# Questions at an Interface: A Nanobody on a Mussel Xylosyltransferase

The surface the binder covers is a mostly greasy strand with a short helix beside it. The strand offers nonpolar side chains and exposed backbone, with an acidic residue and an arginine close by. The helix adds a small nonpolar patch edged by charged residues. This surface belongs to a xylosyltransferase oxt-like protein from the mussel *Mytilus*, perhaps only one domain of it. The binder is a nanobody, a single antibody domain that reaches its target mainly through three loops, CDR1, CDR2 and CDR3.

Every structure and every binding outcome here comes from computation, not from an experiment.

Target sequence: MNPDVSPTAAVSCLIKTCQNGNCVNDSCQCTPNYAGDYCQKAYSLSGCYWNDLPVELIIPLITPQICVDACIKGSYEYAGLRIGYRCKCGTNISDPFQAAMSACDVDCNGDSAYKCGGAQAMSIYHIV

Starting binder sequence: QVQLVESGGGLVQPGGSLRLSCAASGSRFRLNYMGWYRQAPGEQRESVASMYPFGLTTYADSVKGRFTISRDNAKNTVALQMNSLKPEDTAVYYCHAVFKDDDEADDYWGQGTQVTVSS

Here is the predicted structure of the unmutated complex.
């Protein structure tokens, strides 16, 4: 027997209220520098760092927004991007070791309009 | 080794629905990527729906609101519910997974399942 009862449908724009964005096609379209399912979190680029973050995620078509959204879902306060496809999450940057922004010069695989760290340095975003 | 087996394709009339399923064997999928691509004859393979870690999902603009990706980590499966199907959705649909192994990401593809939307 194959139960045909689907899980509850995604929250419709008729009832979904986005904090810093607009609901389109049952998802929030966030204004710049906001993220999360309801655009409830602000985020900003903290800089380019030689530091690492402890939790790595594989996101083949990465953008800063997708990495930030993933780290928010994991309950992390920092999202870092490296080598154009690596997303890392963490709760803090221990002993920050900042790099020049030119060290974070690799385009994001998901959107070349953005930089996603460098070969060795990480573009790190702070999520509030 | 990881093997991906798709099922659920077929012929359907415009406006109809299909549910694709992809079962993965061999690996745990937490913190890994699974998703669906499609390829029509003479076209490049395109991403349709993606399931990222922690339950984050993304969709191609052409399918938003009509397709829903879901994942069952206990069964190592990912599914694609396709509603309000259109003739332009006709393609071979491929399950795609990327697993991290020893600091390298290895990608795996299923054999594909045909979806045909025709009156």
């Amino acid at each position: 027997m194959n139960p045909d009862v689907s899980p509850t449908a995604a929250v419709s724009c008729l009832i979904k209220t986005c904090q810093n964005g607009n609901c389109v096609n049952d998802s929030c379209q966030c204004t710049p520098n906001y993220a999360g399912d309801y655009c409830q979190k602000a985020y900003s680029l903290s800089g380019c760092y030689w530091n690492d973050l402890p939790v790595e995620l594989i996101i083949p078509l990465i953008t800063p927004q997708i990495c930030v959204d993933a780290c928010i879902k994991g309950s992390y306060e920092y999202a870092g991007l490296r080598i154009g496809y690596r997303c890392k999450c963490g709760t803090n940057i221990s002993d920050p070791f900042q790099a020049a922004m030119s060290a974070c010069d690799v385009d994001c695989n998901g959107d070349s309009a953005y930089k996603c760290g460098g070969a060795q340095a990480m573009s790190i975003y702070h999520i509030v | 080794q990881v093997q991906l087996v798709e099922s659920g394709g077929g012929l359907v009339q415009p406006g109809g629905s299909l549910r694709l399923s992809c079962a993965a064997s061999g690996s745990r999928f937490r913190l890994n990527y699974m998703g669906w691509y499609r390829q029509a004859p003479g076209e490049q393979r395109e991403s349709v729906a993606s399931m990222y870690p922690f339950g984050l999902t993304t969709y191609a603009d052409s399918v938003k609101g009509r397709f829903t990706i879901s994942r069952d980590n206990a069964k190592n499966t990912v599914a694609l519910q396709m509603n309000s199907l259109k003739p332009e959705d006709t393609a071979v649909y491929y399950c795609h997974a990327v697993f991290k192994d020893d600091d390298e990401a290895d990608d795996y593809w299923g054999q594909g399942t045909q979806v045909t939307v025709s009156s």

Residues are numbered sequentially along each chain. On the target, the strand runs through Val55, Glu56, Leu57, Ile58 and Ile59 to Pro60, and the helix presents Ile66, Asp69, Ala70, Lys73 and Gly74. In the starting design, the binder's CDR2 covers the helix and part of the strand with Tyr52, Pro53, Phe54 and Leu56. Its CDR1 places Tyr33 against Pro60. In CDR3, Val98 and Lys100 meet Ile58, Lys100 also forms a salt bridge with Glu56, and the backbone of Asp103 hydrogen-bonds to Arg86. This design is the first current lead.

## Round 1: Alanine 105 to aspartate

Q: In CDR3 of the binder, what follows from the mutation alanine 105 to aspartate?

A: It is predicted to be harmless, with binding about level, so the current lead stays. Ala105 has no steady contact with the target. Asp105 touches Ile58, hydrogen-bonds to Tyr85 and forms a salt bridge with Arg86, while the binder's Lys100 loses its contact with Ile58. Opposite charges suit each other here, but the loss next door may offset the gain.

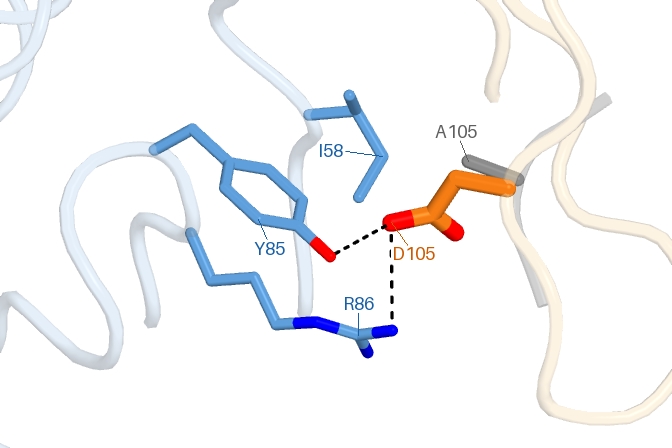
Close-up of alanine 105 to aspartate, with the old side chain in gray, the new one in orange and target residues Ile58, Tyr85 and Arg86 in blue. Only one of the repeated predictions is pictured each time, with dashes for its possible hydrogen bonds; some don't hold up in repeat predictions, and the text doesn't count them.

## Round 2: Leucine 31 to phenylalanine, valine 98 to tyrosine, aspartate 103 to valine

Q: What if CDR1 takes leucine 31 to phenylalanine while CDR3 takes valine 98 to tyrosine and aspartate 103 to valine?

A: Predicted binding is far weaker, and the current lead stays. Before the change, Leu31 lightly touches Glu56, Leu57 and Ile58, Val98 rests on Ile58, and the backbone of Asp103 hydrogen-bonds to Arg86. The model of the triple mutant is too uncertain to supply new contacts. Two larger aromatic side chains may be hard to accommodate, but nothing here separates the three mutations.

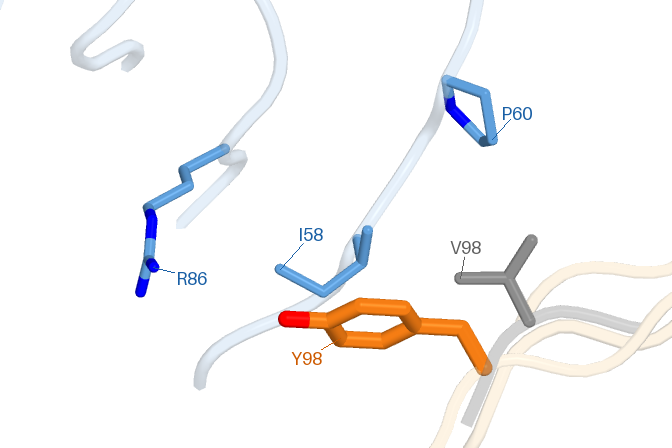
Close-up of valine 98 to tyrosine, with target residues Ile58, Pro60 and Arg86.

## Round 3: Glycine 55 to aspartate

Q: Glycine 55 lies in CDR2. What does glycine 55 to aspartate do?

A: It makes next to no difference in the prediction, and the current lead stays. Both residues make only a slight contact with the target's Lys73. The modelled pose shifts: the binder's Asn32 gains a contact with Ile58, while Leu56 loses Ile66. An acid near a lysine sounds promising, but no salt bridge appears, which may be why the charge counts for little.

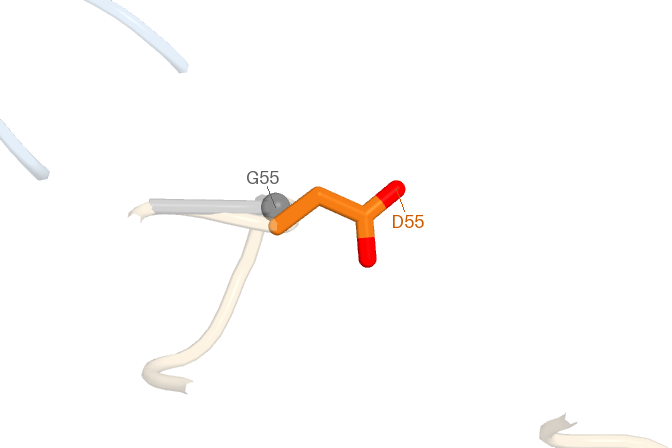
Close-up of glycine 55 to aspartate, where no target residue is close enough to be drawn.

## Round 4: Leucine 31 to histidine, phenylalanine 54 to methionine, leucine 56 to histidine

Q: What happens when leucine 31 to histidine in CDR1 joins phenylalanine 54 to methionine and leucine 56 to histidine in CDR2?

A: The trio is predicted to impair binding severely, so the current lead stays. Leu31 has its light strand contacts, Phe54 covers Leu57, Ala70, Lys73 and Gly74, and Leu56 lies against Ile66, Asp69, Ala70 and Lys73. The new contacts cannot be read with confidence. Polar histidines probably suit the nonpolar parts of this surface less well than leucines, though the blame cannot be divided.

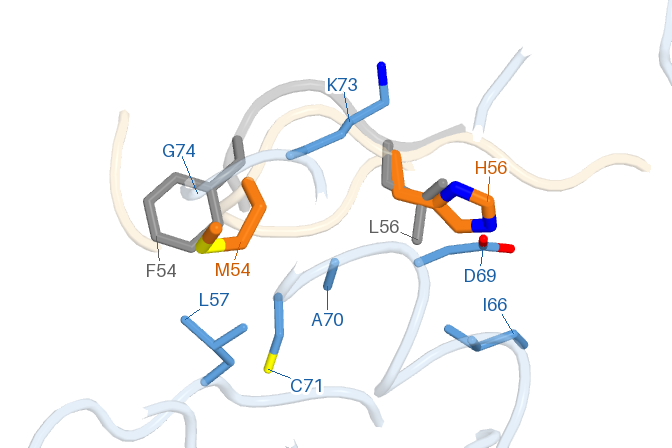
Close-up of phenylalanine 54 to methionine and leucine 56 to histidine, laid onto the earlier design's pose, with target residues Leu57, Ile66, Asp69, Ala70, Cys71, Lys73 and Gly74.

## Round 5: Lysine 100 to leucine

Q: Lysine 100 in CDR3 has a charged partner on the target. What does lysine 100 to leucine do?

A: It comes out ahead in the prediction and becomes the current lead. Lys100 contacts Glu56 and Ile58 and has a salt bridge with Glu56; Leu100 touches both only lightly. Elsewhere, the Asn32 side chain gains a hydrogen bond to the backbone of Ile58, and Ala105 reaches Ile58, while Tyr52 loses Ile66. Perhaps an uncharged side chain suits the greasy strand better, and the salt bridge was worth less than it looked.

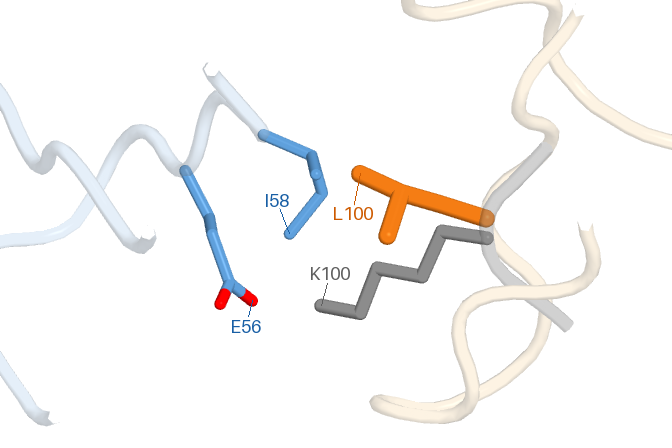
Close-up of lysine 100 to leucine, with target residues Glu56 and Ile58.

## Round 6: Asparagine 32 to tryptophan

Q: With Leu100 in place, what does asparagine 32 to tryptophan do in CDR1?

A: It is predicted to weaken binding greatly, and the current lead stays. Asn32 touches Leu57, and its side chain hydrogen-bonds to the backbone of Ile58. No dependable contacts can be given for Trp32. Tryptophan is far larger and mostly nonpolar, so it is likely a poor replacement for a small polar side chain in this place.

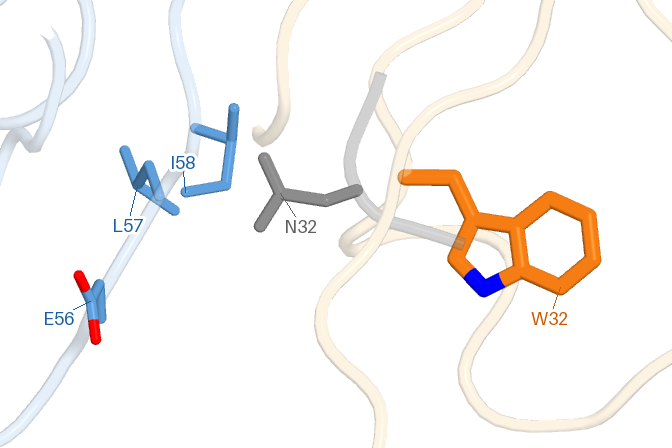
Close-up of asparagine 32 to tryptophan, with target residues Glu56, Leu57 and Ile58.

## Round 7: Leucine 56 to phenylalanine

Q: Leucine 56 in CDR2 faces the target's helix. How does leucine 56 to phenylalanine fare?

A: It is predicted to improve binding, and it is carried forward in the new current lead. Leu56 contacts Asp69, Ala70 and Lys73; Phe56 keeps all three and adds Ile66. The Asn32 side chain also gains a hydrogen bond to the backbone of Glu56, and Phe54 reaches Val55. The larger nonpolar ring plausibly covers more of the helix.

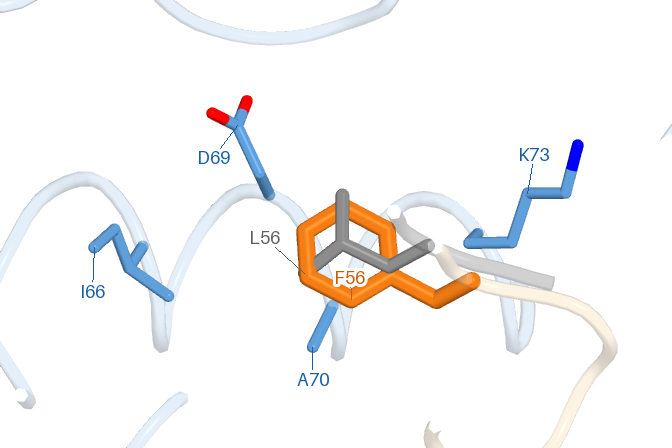
Close-up of leucine 56 to phenylalanine, with target residues Ile66, Asp69, Ala70 and Lys73.

## Round 8: Proline 53 to leucine

Q: Next to Phe54 in CDR2, what does proline 53 to leucine change?

A: Predicted binding is stronger, and Leu53 joins the current lead. Both Pro53 and Leu53 rest on Leu57, so the direct contact looks the same. The listed gain is at the neighbor, where Phe54 now meets Ala70. Leucine's longer, more flexible nonpolar side chain may suit the spot, but the contacts explain only part of the result.

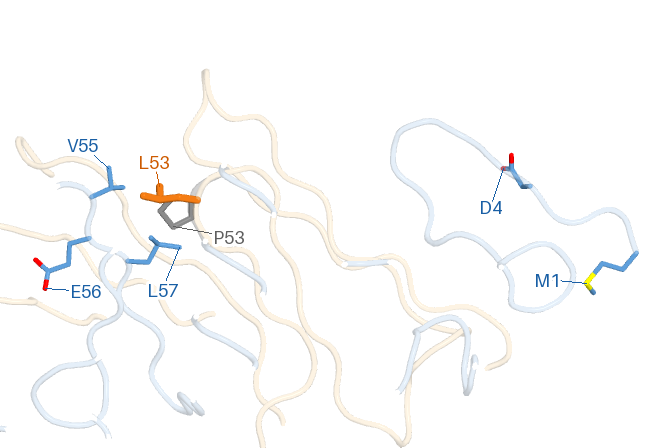
Close-up of proline 53 to leucine, with target residues Met1, Asp4, Val55, Glu56 and Leu57.

## Round 9: Tyrosine 33 to methionine, tyrosine 52 to valine, phenylalanine 54 to isoleucine

Q: What if three aromatic residues change together: tyrosine 33 to methionine in CDR1, with tyrosine 52 to valine and phenylalanine 54 to isoleucine in CDR2?

A: The set falls far behind in the prediction, and the current lead stays. Tyr33 sits against Pro60, Tyr52 against Ile59, and Phe54 spans Val55, Leu57, Ala70, Lys73, Gly74 and Tyr76. The mutant's own contacts are not reliably modelled. Losing three aromatic rings at once may cost too much surface, but which loss matters most stays open.

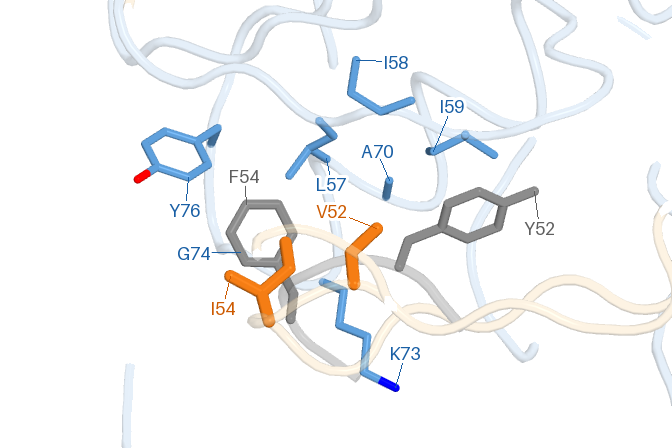
Close-up of phenylalanine 54 to isoleucine and tyrosine 52 to valine, with target residues Leu57, Ile58, Ile59, Ala70, Lys73, Gly74 and Tyr76.

## Round 10: Aspartate 102 to lysine

Q: Aspartate 102 to lysine reverses a charge in CDR3. Does the prediction respond?

A: Hardly: the mutation is predicted to be harmless, and the current lead stays. Asp102 only grazes Glu56, and Lys102 grazes Glu56 and Arg86. Lysine's charge suits the glutamate but not the arginine, so the two effects may roughly cancel.

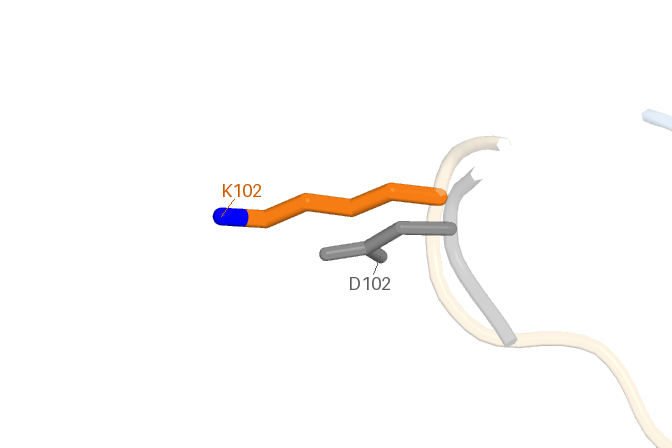
Close-up of aspartate 102 to lysine, where no target residue is close enough to be drawn.

## Round 11: Tyrosine 33 to tryptophan

Q: Tyrosine 33 to tryptophan keeps an aromatic residue in CDR1 but enlarges it. What follows?

A: It is predicted to be very harmful, and the current lead stays. Tyr33 touches Pro60. Trp33 touches Pro60 and Ile58, and its side chain hydrogen-bonds to the backbone of Ile58. Yet Asn32 loses its contact with Ile58, Phe54 loses Ala70, and Phe56 loses Lys73. The extra bulk may gain its own contacts at its neighbors' expense.

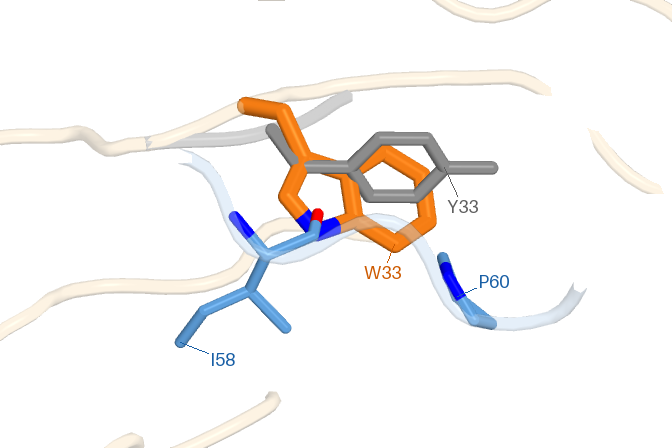
Close-up of tyrosine 33 to tryptophan, with target residues Ile58 and Pro60.

## Round 12: Phenylalanine 54 to methionine

Q: What does phenylalanine 54 to methionine do on its own in CDR2?

A: It is predicted to weaken binding, and the current lead stays. Phe54 covers Val55, Leu57, Ala70, Lys73, Gly74 and Tyr76; Met54 keeps only Leu57, Gly74 and Tyr76. Asp103 gains a salt bridge with Arg86, but Leu100 loses Ile58. Methionine is nonpolar too, so the missing aromatic ring is a likely reason for the reduced coverage.

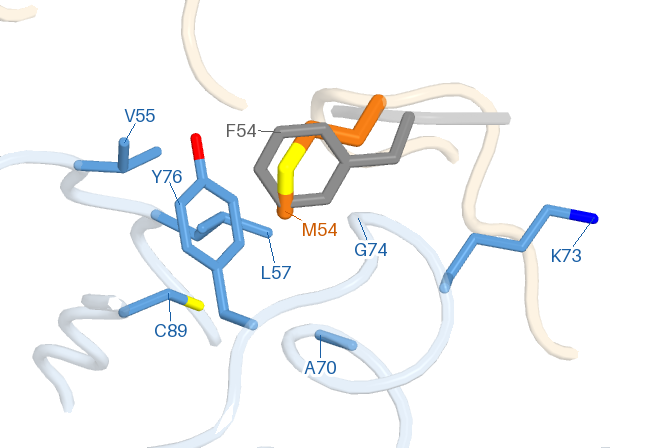
Close-up of phenylalanine 54 to methionine, with target residues Val55, Leu57, Ala70, Lys73, Gly74, Tyr76 and Cys89.

## Round 13: Leucine 53 to alanine

Q: Leucine 53 to alanine shortens a CDR2 side chain. Is the shorter one enough?

A: It comes out behind in the prediction, and the current lead stays. Ala53 still rests on Leu57, as Leu53 does, but Phe54 loses Ala70. Alanine has less nonpolar surface to offer, which may account for the drop.

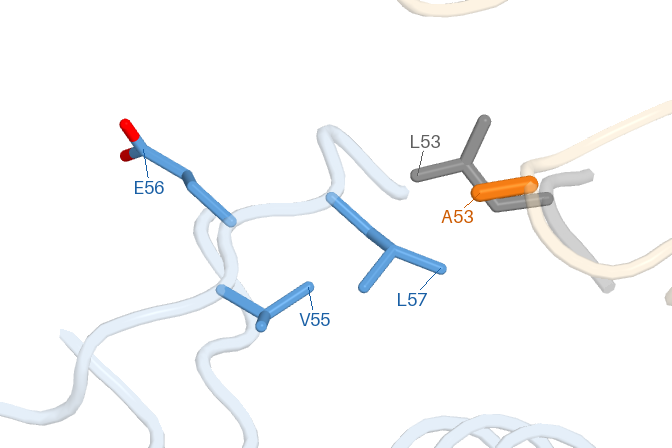
Close-up of leucine 53 to alanine, with target residues Val55, Glu56 and Leu57.

## Round 14: Asparagine 32 to tryptophan

Q: The current lead now has Leu53 and Phe56. What does asparagine 32 to tryptophan do in this setting?

A: Predicted binding is again much weaker, and the current lead stays. Here the Asn32 side chain hydrogen-bonds to the backbone of Glu56 and Ile58 and also touches Leu57 and Ile58. Trp32 has no trustworthy modelled contacts. As before, its size and mostly nonpolar character are the likely problem.

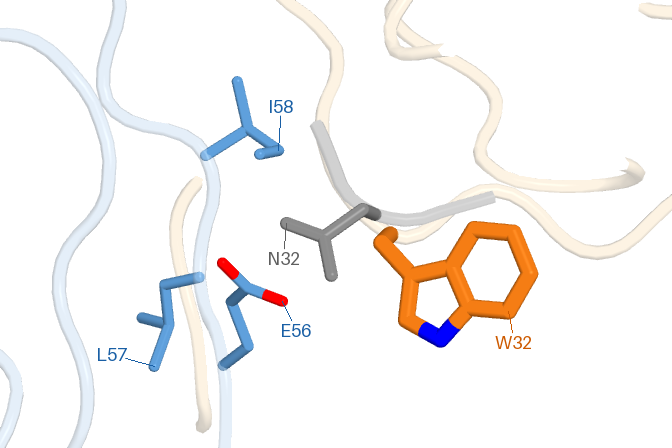
Close-up of asparagine 32 to tryptophan, laid onto the earlier design's pose, with target residues Glu56, Leu57 and Ile58.

## Round 15: Tyrosine 33 to serine, glycine 55 to aspartate, aspartate 106 to tyrosine

Q: What if tyrosine 33 to serine in CDR1, glycine 55 to aspartate in CDR2 and aspartate 106 to tyrosine in CDR3 arrive together?

A: Together they are predicted to strengthen binding, and all three enter the current lead. Tyr33 gives up Pro60, and Ser33 only brushes Ile58. Residue 55 keeps its slight contact with Lys73, residue 106 has no steady contact before or after, and Phe54 loses Ala70. The contacts do not explain the gain, and no single mutation can claim it.

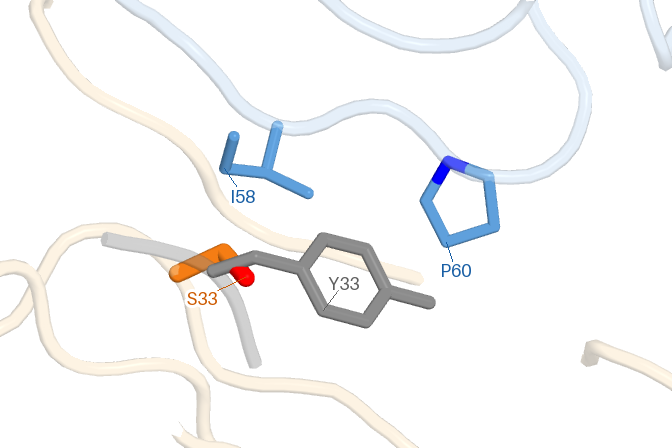
Close-up of tyrosine 33 to serine, with target residues Ile58 and Pro60.

## The design that leads

The overall best is the design from round 15. It carries tyrosine 33 to serine, proline 53 to leucine, glycine 55 to aspartate, leucine 56 to phenylalanine, lysine 100 to leucine and aspartate 106 to tyrosine. Its binding is predicted to be far stronger than the starting design's, with a confidently modelled interface.

Final binder sequence: QVQLVESGGGLVQPGGSLRLSCAASGSRFRLNSMGWYRQAPGEQRESVASMYLFDFTTYADSVKGRFTISRDNAKNTVALQMNSLKPEDTAVYYCHAVFLDDDEAYDYWGQGTQVTVSS

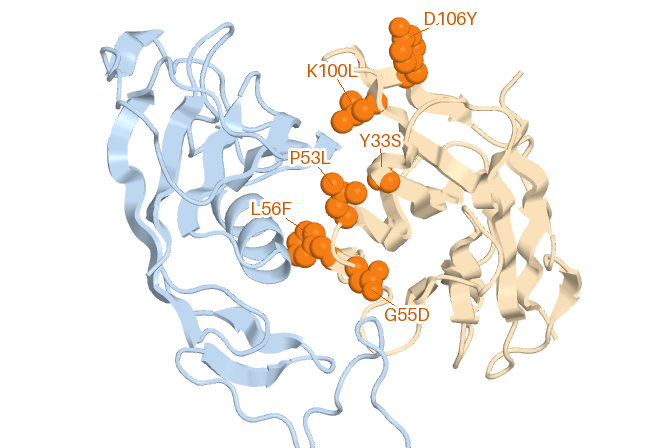
The whole final complex, with the target in pale blue, the binder in pale orange and the side chains that differ from the start as orange spheres.

## What this target wants from a binder

The predictions favor a nonpolar CDR2 laid across the strand and helix. Position 54 carries the most contacts and favors phenylalanine: methionine alone is predicted to be worse. Position 56 favors phenylalanine over leucine against the helix, and position 53 favors leucine over proline or alanine against Leu57. Tyr52 on Ile59 is worth keeping, though its replacement was tried only in company.

In CDR1, position 32 favors a small polar side chain that can hydrogen-bond to the strand's backbone; tryptophan there is predicted to be very harmful in both settings. Tryptophan at position 33 is also best avoided, while serine is accepted within a favorable trio.

In CDR3, leucine is favored over lysine at position 100, despite the lost salt bridge. Val98 on Ile58 and the backbone bond from Asp103 to Arg86 remain in the final model, but changes there were tried only together. Asp103 also sits near Glu56, a like charge and a possible weak point. Positions 102 and 105 tolerate the charge changes tried, with no predicted gain.

The broader lesson is to judge a mutation by its neighbors as well as by its own contacts, since a larger side chain can win new contacts and still leave the predicted interface weaker.